# Fitting a Minibinder to a Dehydratase

A histidine, flanked by glycine and phenylalanine in a loop, is the landmark of this site on 3-hydroxyacyl-ACP dehydratase from Chitinophagaceae. The binder is a helical protein of 68 residues.

Target sequence: MLIENLYTLDSYTHEGNKIIAIITINAIHKIFAGHFPGQPVLPGVCQLQIVKEMLERGVGKPLLLSEAGVCKFLRMIDPEKTNLLTVTIDYNASAADIGCNAVISSGEVVYLKMNGNFKVLSLS

Starting binder: SSSEREEFLELFRQQFIILKSEGRRIIERRRRGAGGDDEEEEEELEEEEANFYRLLKELIALIRFAAQ

Predicted starting complex, target first:
Amino acid sequence: MLIENLYTLDSYTHEGNKIIAIITINAIHKIFAGHFPGQPVLPGVCQLQIVKEMLERGVGKPLLLSEAGVCKFLRMIDPEKTNLLTVTIDYNASAADIGCNAVISSGEVVYLKMNGNFKVLSLS
Amino acid sequence: SSSEREEFLELFRQQFIILKSEGRRIIERRRRGAGGDDEEEEEELEEEEANFYRLLKELIALIRFAAQ
């Protein structure tokens, strides 16, 4: 459906409060037919969801984005030109609050810089 | 399906949080930056505004995709 099979996780490193993930975007995912015809672009909302999923994996708990700070989409990601992405997350956790700074890049090119606050879902 | 609908709603909720935060920041900077003589600050604000409209355009595209 929306982001199922959108990417594969190639590498995942979690040391301290730093996460480095390498992912490959599925350039033939159905979302690109609608976003945009003739010019595939990885939607910003998908980039944010990827960051959340990489953070959830490292924290080991489900998270909910509660507040966003700065979110800059510096360049469009054309998955036909750039499908190998590095997701770098630095976070801090205090009780049920997780603040994070994330960067999505490929080589020296930066596509996304963001900071946000997540809440740990405690309803288990 | 019900599960797909819930995934869309969560993505929309996240996009709204981002749009709300960016919109507030733009409004605050416009209000406090009355005068607008600083070229560097004006360029940054124009980039922030462009980023906001791009996020809004993406939200509209996602709504249309989900409505199919």
């Amino acid at each position: 459906m929306l982001i199922e099979n959108l990417y594969t996780l190639d590498s995942y490193t979690h040391e301290g409060n730093k996460i480095i993930a390498i992912i490959t975007i599925n350039a033939i995912h159905k979302i690109f037919a609608g976003h945009f015809p003739g010019q595939p672009v990885l939607p910003g909302v998908c980039q944010l969801q990827i960051v959340k999923e990489m953070l959830e994996r490292g924290v080991g708990k489900p998270l909910l984005l509660s507040e966003a700070g700065v979110c800059k989409f510096l360049r469009m990601i054309d998955p036909e030109k750039t499908n190998l992405l590095t997701v770098t997350i630095d976070y801090n956790a205090s009780a049920a609050d997780i603040g994070c700074n994330a960067v999505i890049s490929s080589g020296e090119v930066v596509y996304l810089k963001m900071n946000g606050n997540f809440k740990v879902l405690s309803l288990s | 399906s019900s599960s797909e609908r819930e995934e869309f709603l969560e993505l929309f909720r996240q996009q709204f949080i981002i749009l709300k935060s960016e919109g507030r920041r733009i409004i605050e900077r416009r209000r406090r930056g009355a005068g607008g003589d600083d070229e560097e600050e004006e360029e940054e604000l124009e980039e922030e505004e462009a980023n906001f409209y791009r996020l809004l355009k993406e939200l509209i595209a996602l709504i249309r995709f989900a409505a199919q």

All structures and binding outcomes here are computer predictions rather than measurements. Each design makes substitutions in the template, meaning the best binder so far, and is compared with it.

## Design 1

Q: What do L11I and S21F in the binder's first helix, with L55N in its second, do?

A: Predicted binding is reduced. Neither this design nor the starting binder is placed reliably on the target, so contacts cannot say why.

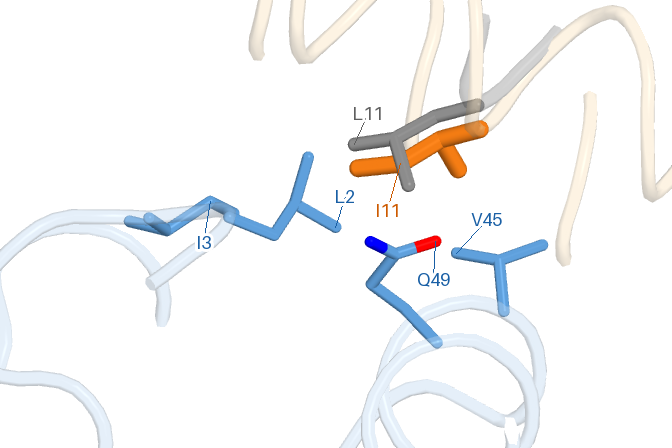
L11I near target Leu2, Ile3, Val45 and Gln49, with the old side chain gray, the new one orange and target residues blue. Each close-up shows one of several predicted models, with close polar atoms joined by dashes; the text follows the consensus of the predictions, so the two can differ.

## Design 2

Q: How does R54M, in the second helix, fare?

A: Predicted binding is essentially unchanged. Removing this positive charge leaves the binding position uncertain, and the starting binder remains the template.

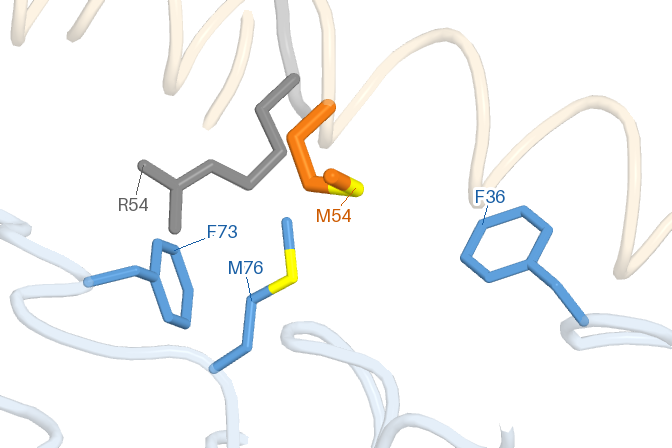
R54M with target Phe36, Phe73 and Met76.

## Design 3

Q: What follows from E7F, in the first helix?

A: It is predicted to be roughly neutral. Trading an acid for an aromatic ring yields no dependable placement and is not kept.

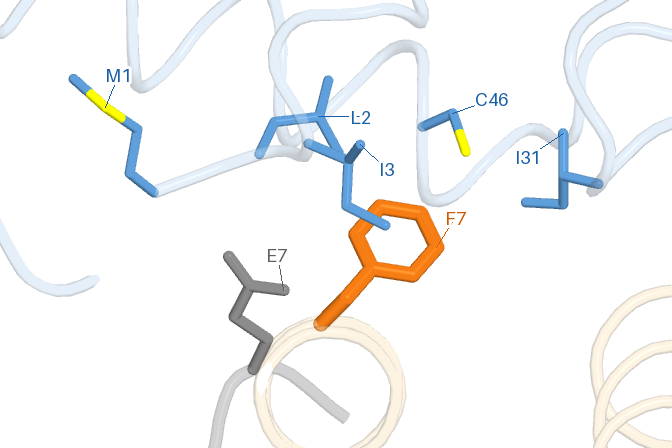
E7F near target Met1, Leu2 and Ile3.

## Design 4

Q: What is the effect of Q14I, in the first helix?

A: Predicted binding is greatly improved, and this becomes the template. The binder now settles into place, with Ile14 against target Val45, Leu48, Gln49 and Leu65. This mostly nonpolar patch probably suits a hydrocarbon side chain better than an amide that needs hydrogen-bond partners.

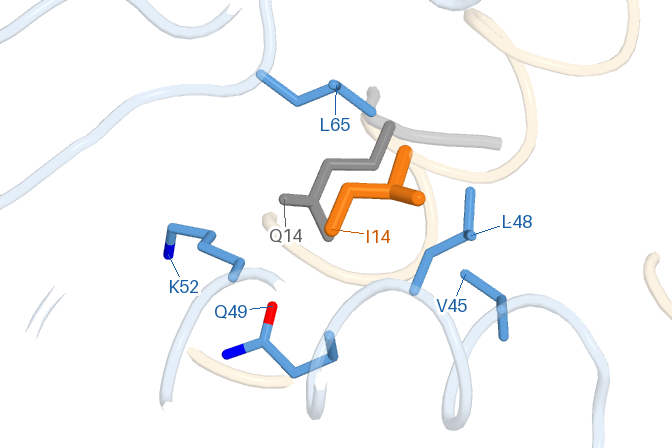
Q14I among target Val45, Leu48, Gln49 and Leu65.

## Design 5

Q: How do I17V and N51Q, one in each helix, perform?

A: The predicted effect is positive, and both are carried forward. Val17 keeps isoleucine's contacts with target Leu65, Glu67 and Ala68. Where Asn51 only grazed target Cys71 and Phe73, the longer Gln51 hydrogen-bonds to both backbones and rests on Phe73. That reach may explain the gain, though neither substitution is tested alone.

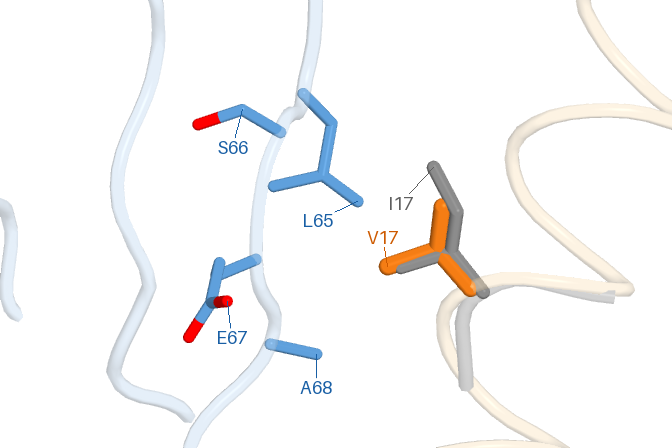
I17V beside target Leu65, Glu67 and Ala68.

## Design 6

Q: What happens with E22M and L55Y?

A: The pair is predicted to destabilize the complex severely. Met22 loses glutamate's faint contact with target Cys71. Tyr55 touches target Gly44 as well as leucine's partner Phe73, while binder Ser21 loses its hydrogen bond to the target's Gly69 backbone. The larger ring may displace the binder, but either substitution could be responsible.

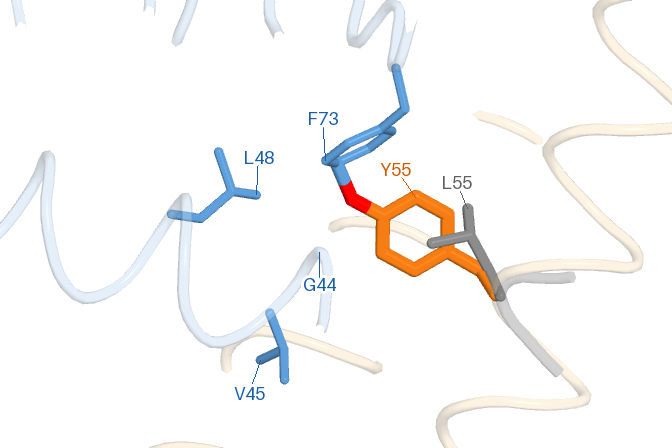
L55Y with target Gly44, Val45, Leu48 and Phe73.

## Design 7

Q: What does E7P do?

A: Predicted binding is reduced. Pro7 escapes glutamate's like-charge encounter with target Glu4 and leans on target Leu2, but the binder's Glu10 and Ser21 lose contacts with target Lys52 and Gly69, respectively. Proline lacks a backbone NH and may disturb the helix.

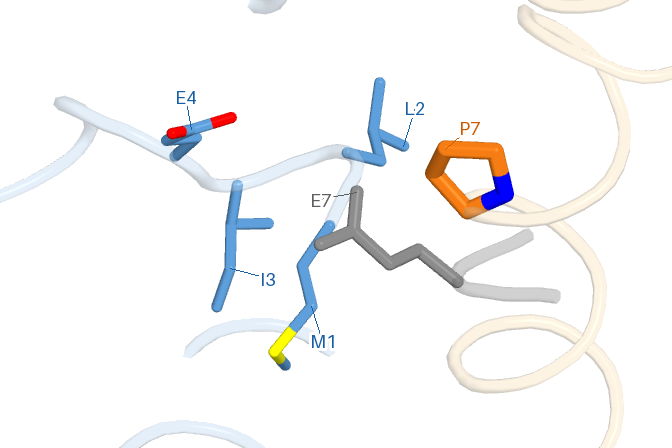
E7P beside target Leu2 and Glu4.

## Design 8

Q: How does L55I compare with the template?

A: It is predicted to be harmful. Both isomers lie against target Phe73, so the contacts offer little explanation. Isoleucine branches closer to the backbone and may fit this helical position less comfortably.

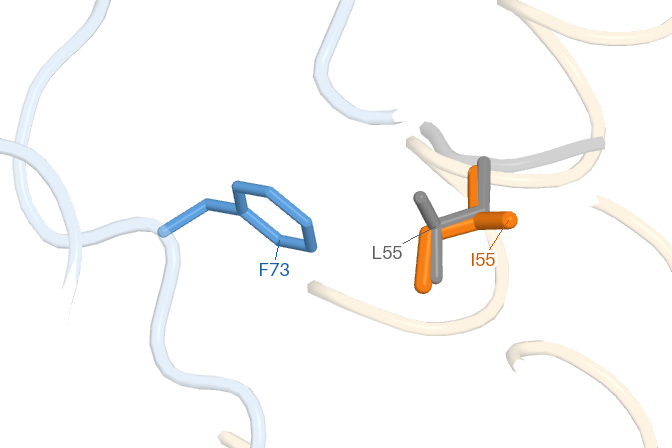
L55I with target Phe73.

## Design 9

Q: What comes of reversing a charge with E7R?

A: The predicted effect is negative. Arg7 turns the like-charge pairing with target Glu4 into a salt bridge and touches target Met1. Binder Arg24 gains a bridge to target Glu67, while binder Arg25 leaves target Val70. The contacts do not readily explain the decline, although exposed salt bridges often contribute little in water.

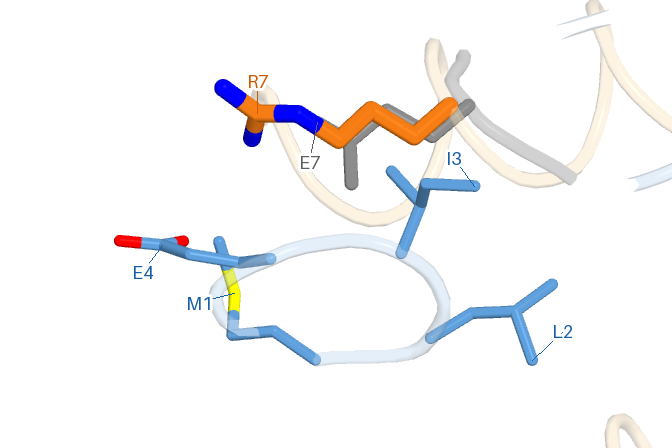
E7R with target Met1 and Glu4.

## Design 10

Q: What do Q15A and E43R do together?

A: They are predicted to stabilize the complex, and both join the template. Gln15 pressed on target Val45, which Ala15 only brushes; position 43 makes no lasting contact either way. Binder Glu58 gains a backbone hydrogen bond to target His35, and binder Leu62 meets that histidine too. The smaller side chain may let the helices seat better, though Arg43 could also contribute.

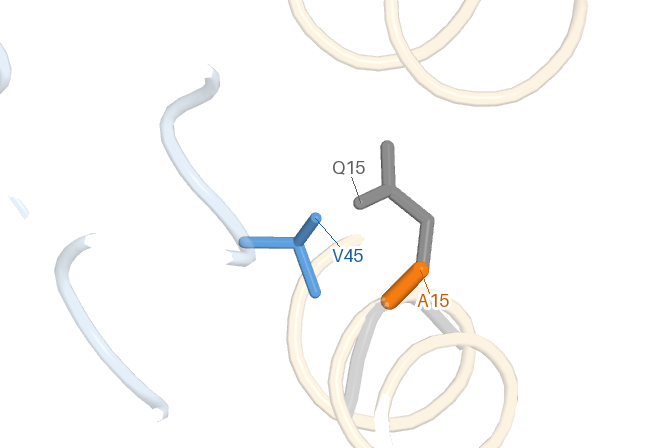
Q15A next to target Val45.

## Design 11

Q: What is the result of A61M, in the second helix?

A: Predicted binding is reduced. Met61 keeps alanine's contact with target His35 and adds target Gly34. However, binder Lys57 leaves target Phe36, and both contacts just gained at His35 disappear. In this setting, the extra length seems to unsettle its neighbors.

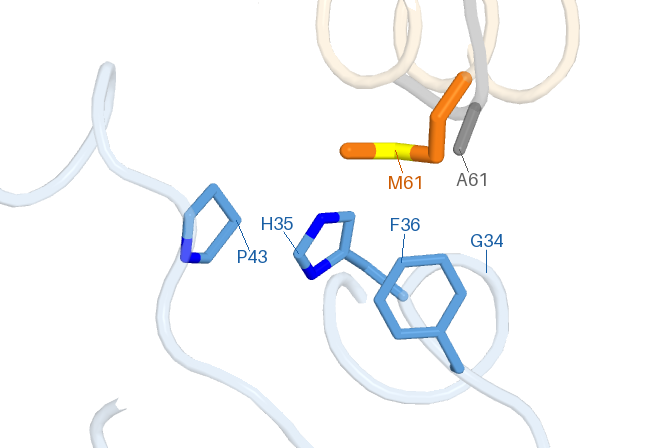
A61M with target Gly34, His35 and Phe36.

## Design 12

Q: How do E6R and R13S fare?

A: The combination is predicted to be harmful. Position 6 stays clear of the target. Arg13 lay against target Leu64, which the short Ser13 scarcely reaches, and binder Glu58 and Ala61 lose contacts with target His35. Losing arginine's long hydrocarbon stem is a plausible cause, though not an isolated one.

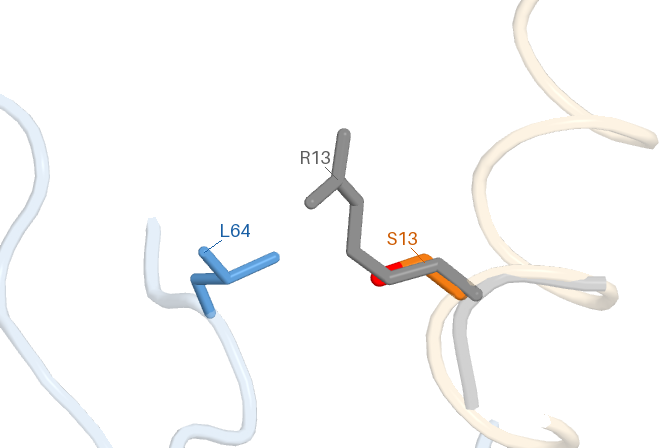
R13S beside target Leu64.

## Design 13

Q: What happens when E6R comes with F8L and I18L?

A: Predicted binding is improved, and all three enter the template. Arg6 again has no target partner, and Leu8 gives up phenylalanine's light touch on target Leu2. Leu18 keeps isoleucine's contact with target Leu48 and also reaches target Cys71 and Phe73. Fuller nonpolar packing is the likeliest explanation, but the credit cannot be separated.

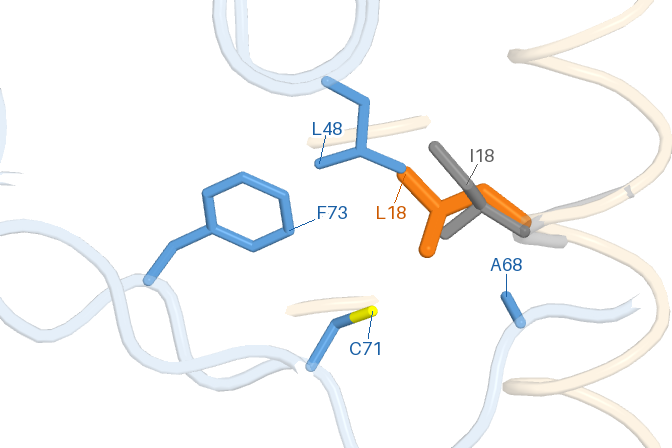
I18L among target Leu48, Cys71 and Phe73.

## Design 14

Q: What do E10P and R25Q do?

A: They are predicted to destabilize the complex. Glu10, though near target Glu53, formed a hydrogen bond to target Gln49 and a salt bridge with target Lys52; Pro10 makes neither and may bend the helix. Gln25 retains arginine's hydrogen bond to the target's Gly69 backbone but loses target Val70. Either loss could matter.

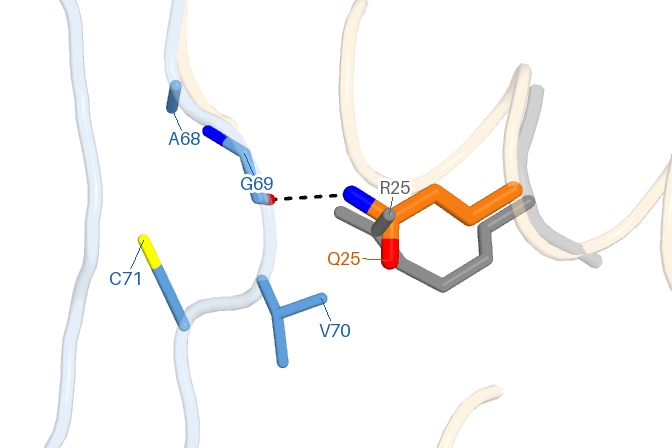
R25Q with target Gly69 and Val70.

## Design 15

Q: What is the outcome of A15Y?

A: The predicted effect is negative. Tyr15 makes fuller contact with target Val45 than alanine does, as glutamine once did. Together, these variants suggest that position 15 is better left small.

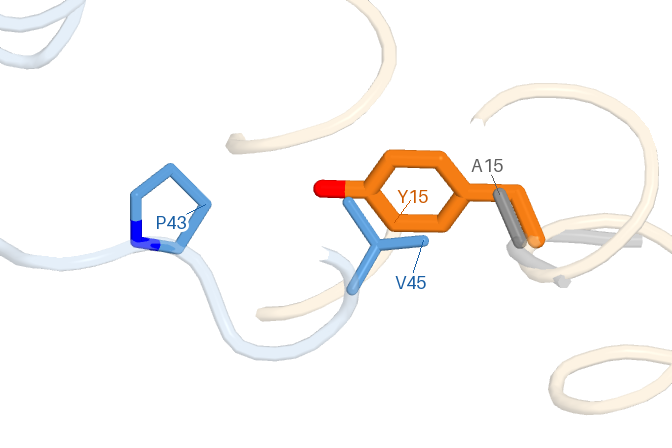
A15Y with target Pro43 and Val45.

## Design 16

Q: What if I63E accompanies E10P and R25Q?

A: Predicted binding is sharply reduced. Positions 10 and 25 change as in Design 14, so the further drop points to I63E. Neither Ile63 nor Glu63 holds a target contact, yet binder Leu18 leaves target Phe73 and binder Glu58 loses its backbone bond to target His35. The charge may disturb the binder's own packing.

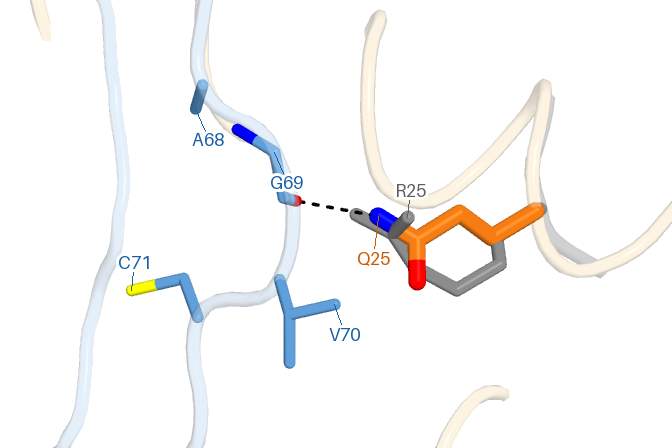
R25Q beside target Ala68, Gly69, Val70 and Cys71.

## Design 17

Q: How do S21A, L56Q and A61M perform together?

A: Predicted binding is about unchanged, so the template stays. Ala21 still touches target Ala68 but lacks serine's hydrogen bond to its backbone, and position 56 remains off the interface. Met61 spreads from target His35 onto Ile31 and Pro43, while binder Leu11, Leu18 and Arg54 each lose a contact. Gains and losses may cancel.

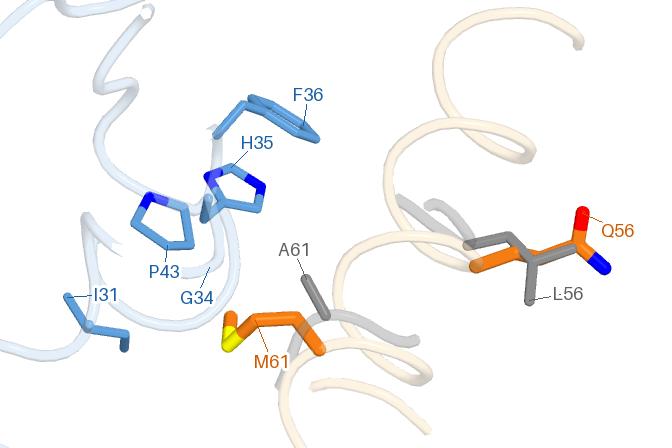
A61M and L56Q, with target Ile31, His35 and Pro43.

## Design 18

Q: What do K57L and E58H do?

A: They are predicted to be very harmful. Leu57 only skims target Phe36, on which lysine rested. His58 keeps glutamate's packing against target His35, Phe36 and Pro43 and its bond to the Gly44 backbone, but loses the backbone bond to His35. Binder Arg54 also leaves target Met76. This loop may favor flexible, charged side chains, though the two effects are not separated.

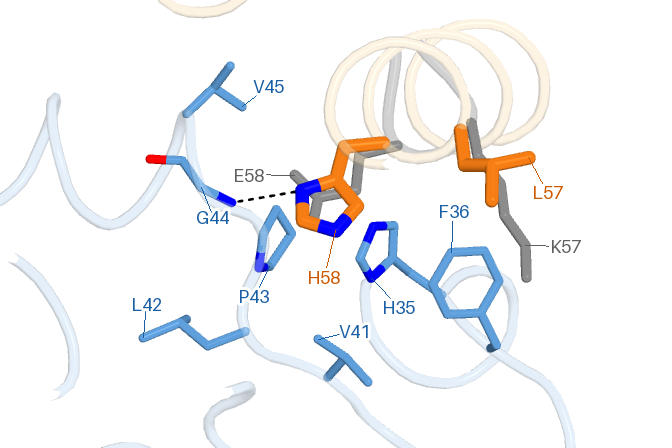
E58H and K57L with target His35, Phe36, Pro43 and Gly44.

## What this target wants

Design 13 is the best overall, with a confidently modelled interface and far better predicted binding than the start. It carries E6R, F8L, Q14I, Q15A, I17V, I18L, E43R and N51Q.

Final binder: SSSERRELLELFRIAFVLLKSEGRRIIERRRRGAGGDDEEEERELEEEEAQFYRLLKELIALIRFAAQ

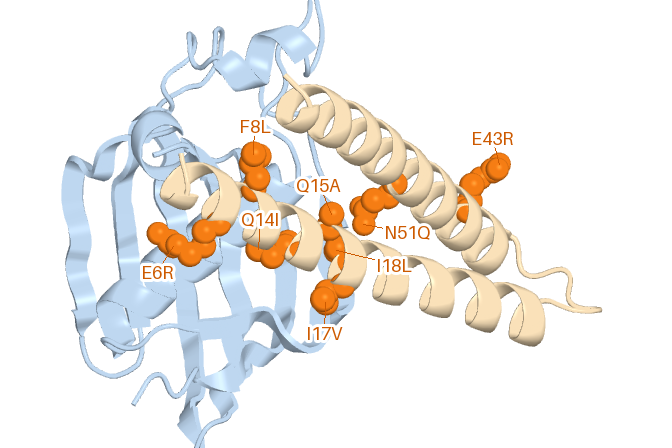
The final complex, with the target pale blue, the binder pale orange and side chains that differ from the start as orange spheres.

The predictions favor a nonpolar center. Binder Ile14, on the target's Val45, Leu48 and Leu65 patch, has the clearest support. Leu11 and Val17 flank it, while Leu18 and Leu55 meet target Phe73.

Around this center, the favored binder offers hydrogen bonds from Arg13, Ser21, Arg25 and Gln51 to the backbone of the target's strands. Its Glu10 pairs with target Lys52, and its Lys57, Glu58 and Ala61 meet the loop carrying target His35 and Phe36.

The predictions argue against bulk at binder position 15, replacing Leu55, proline in the first helix and an acid at 63, although some of this evidence comes from combined substitutions. Neither a salt bridge from position 7 nor methionine at 61 brings a predicted gain, so added contacts alone are a poor guide.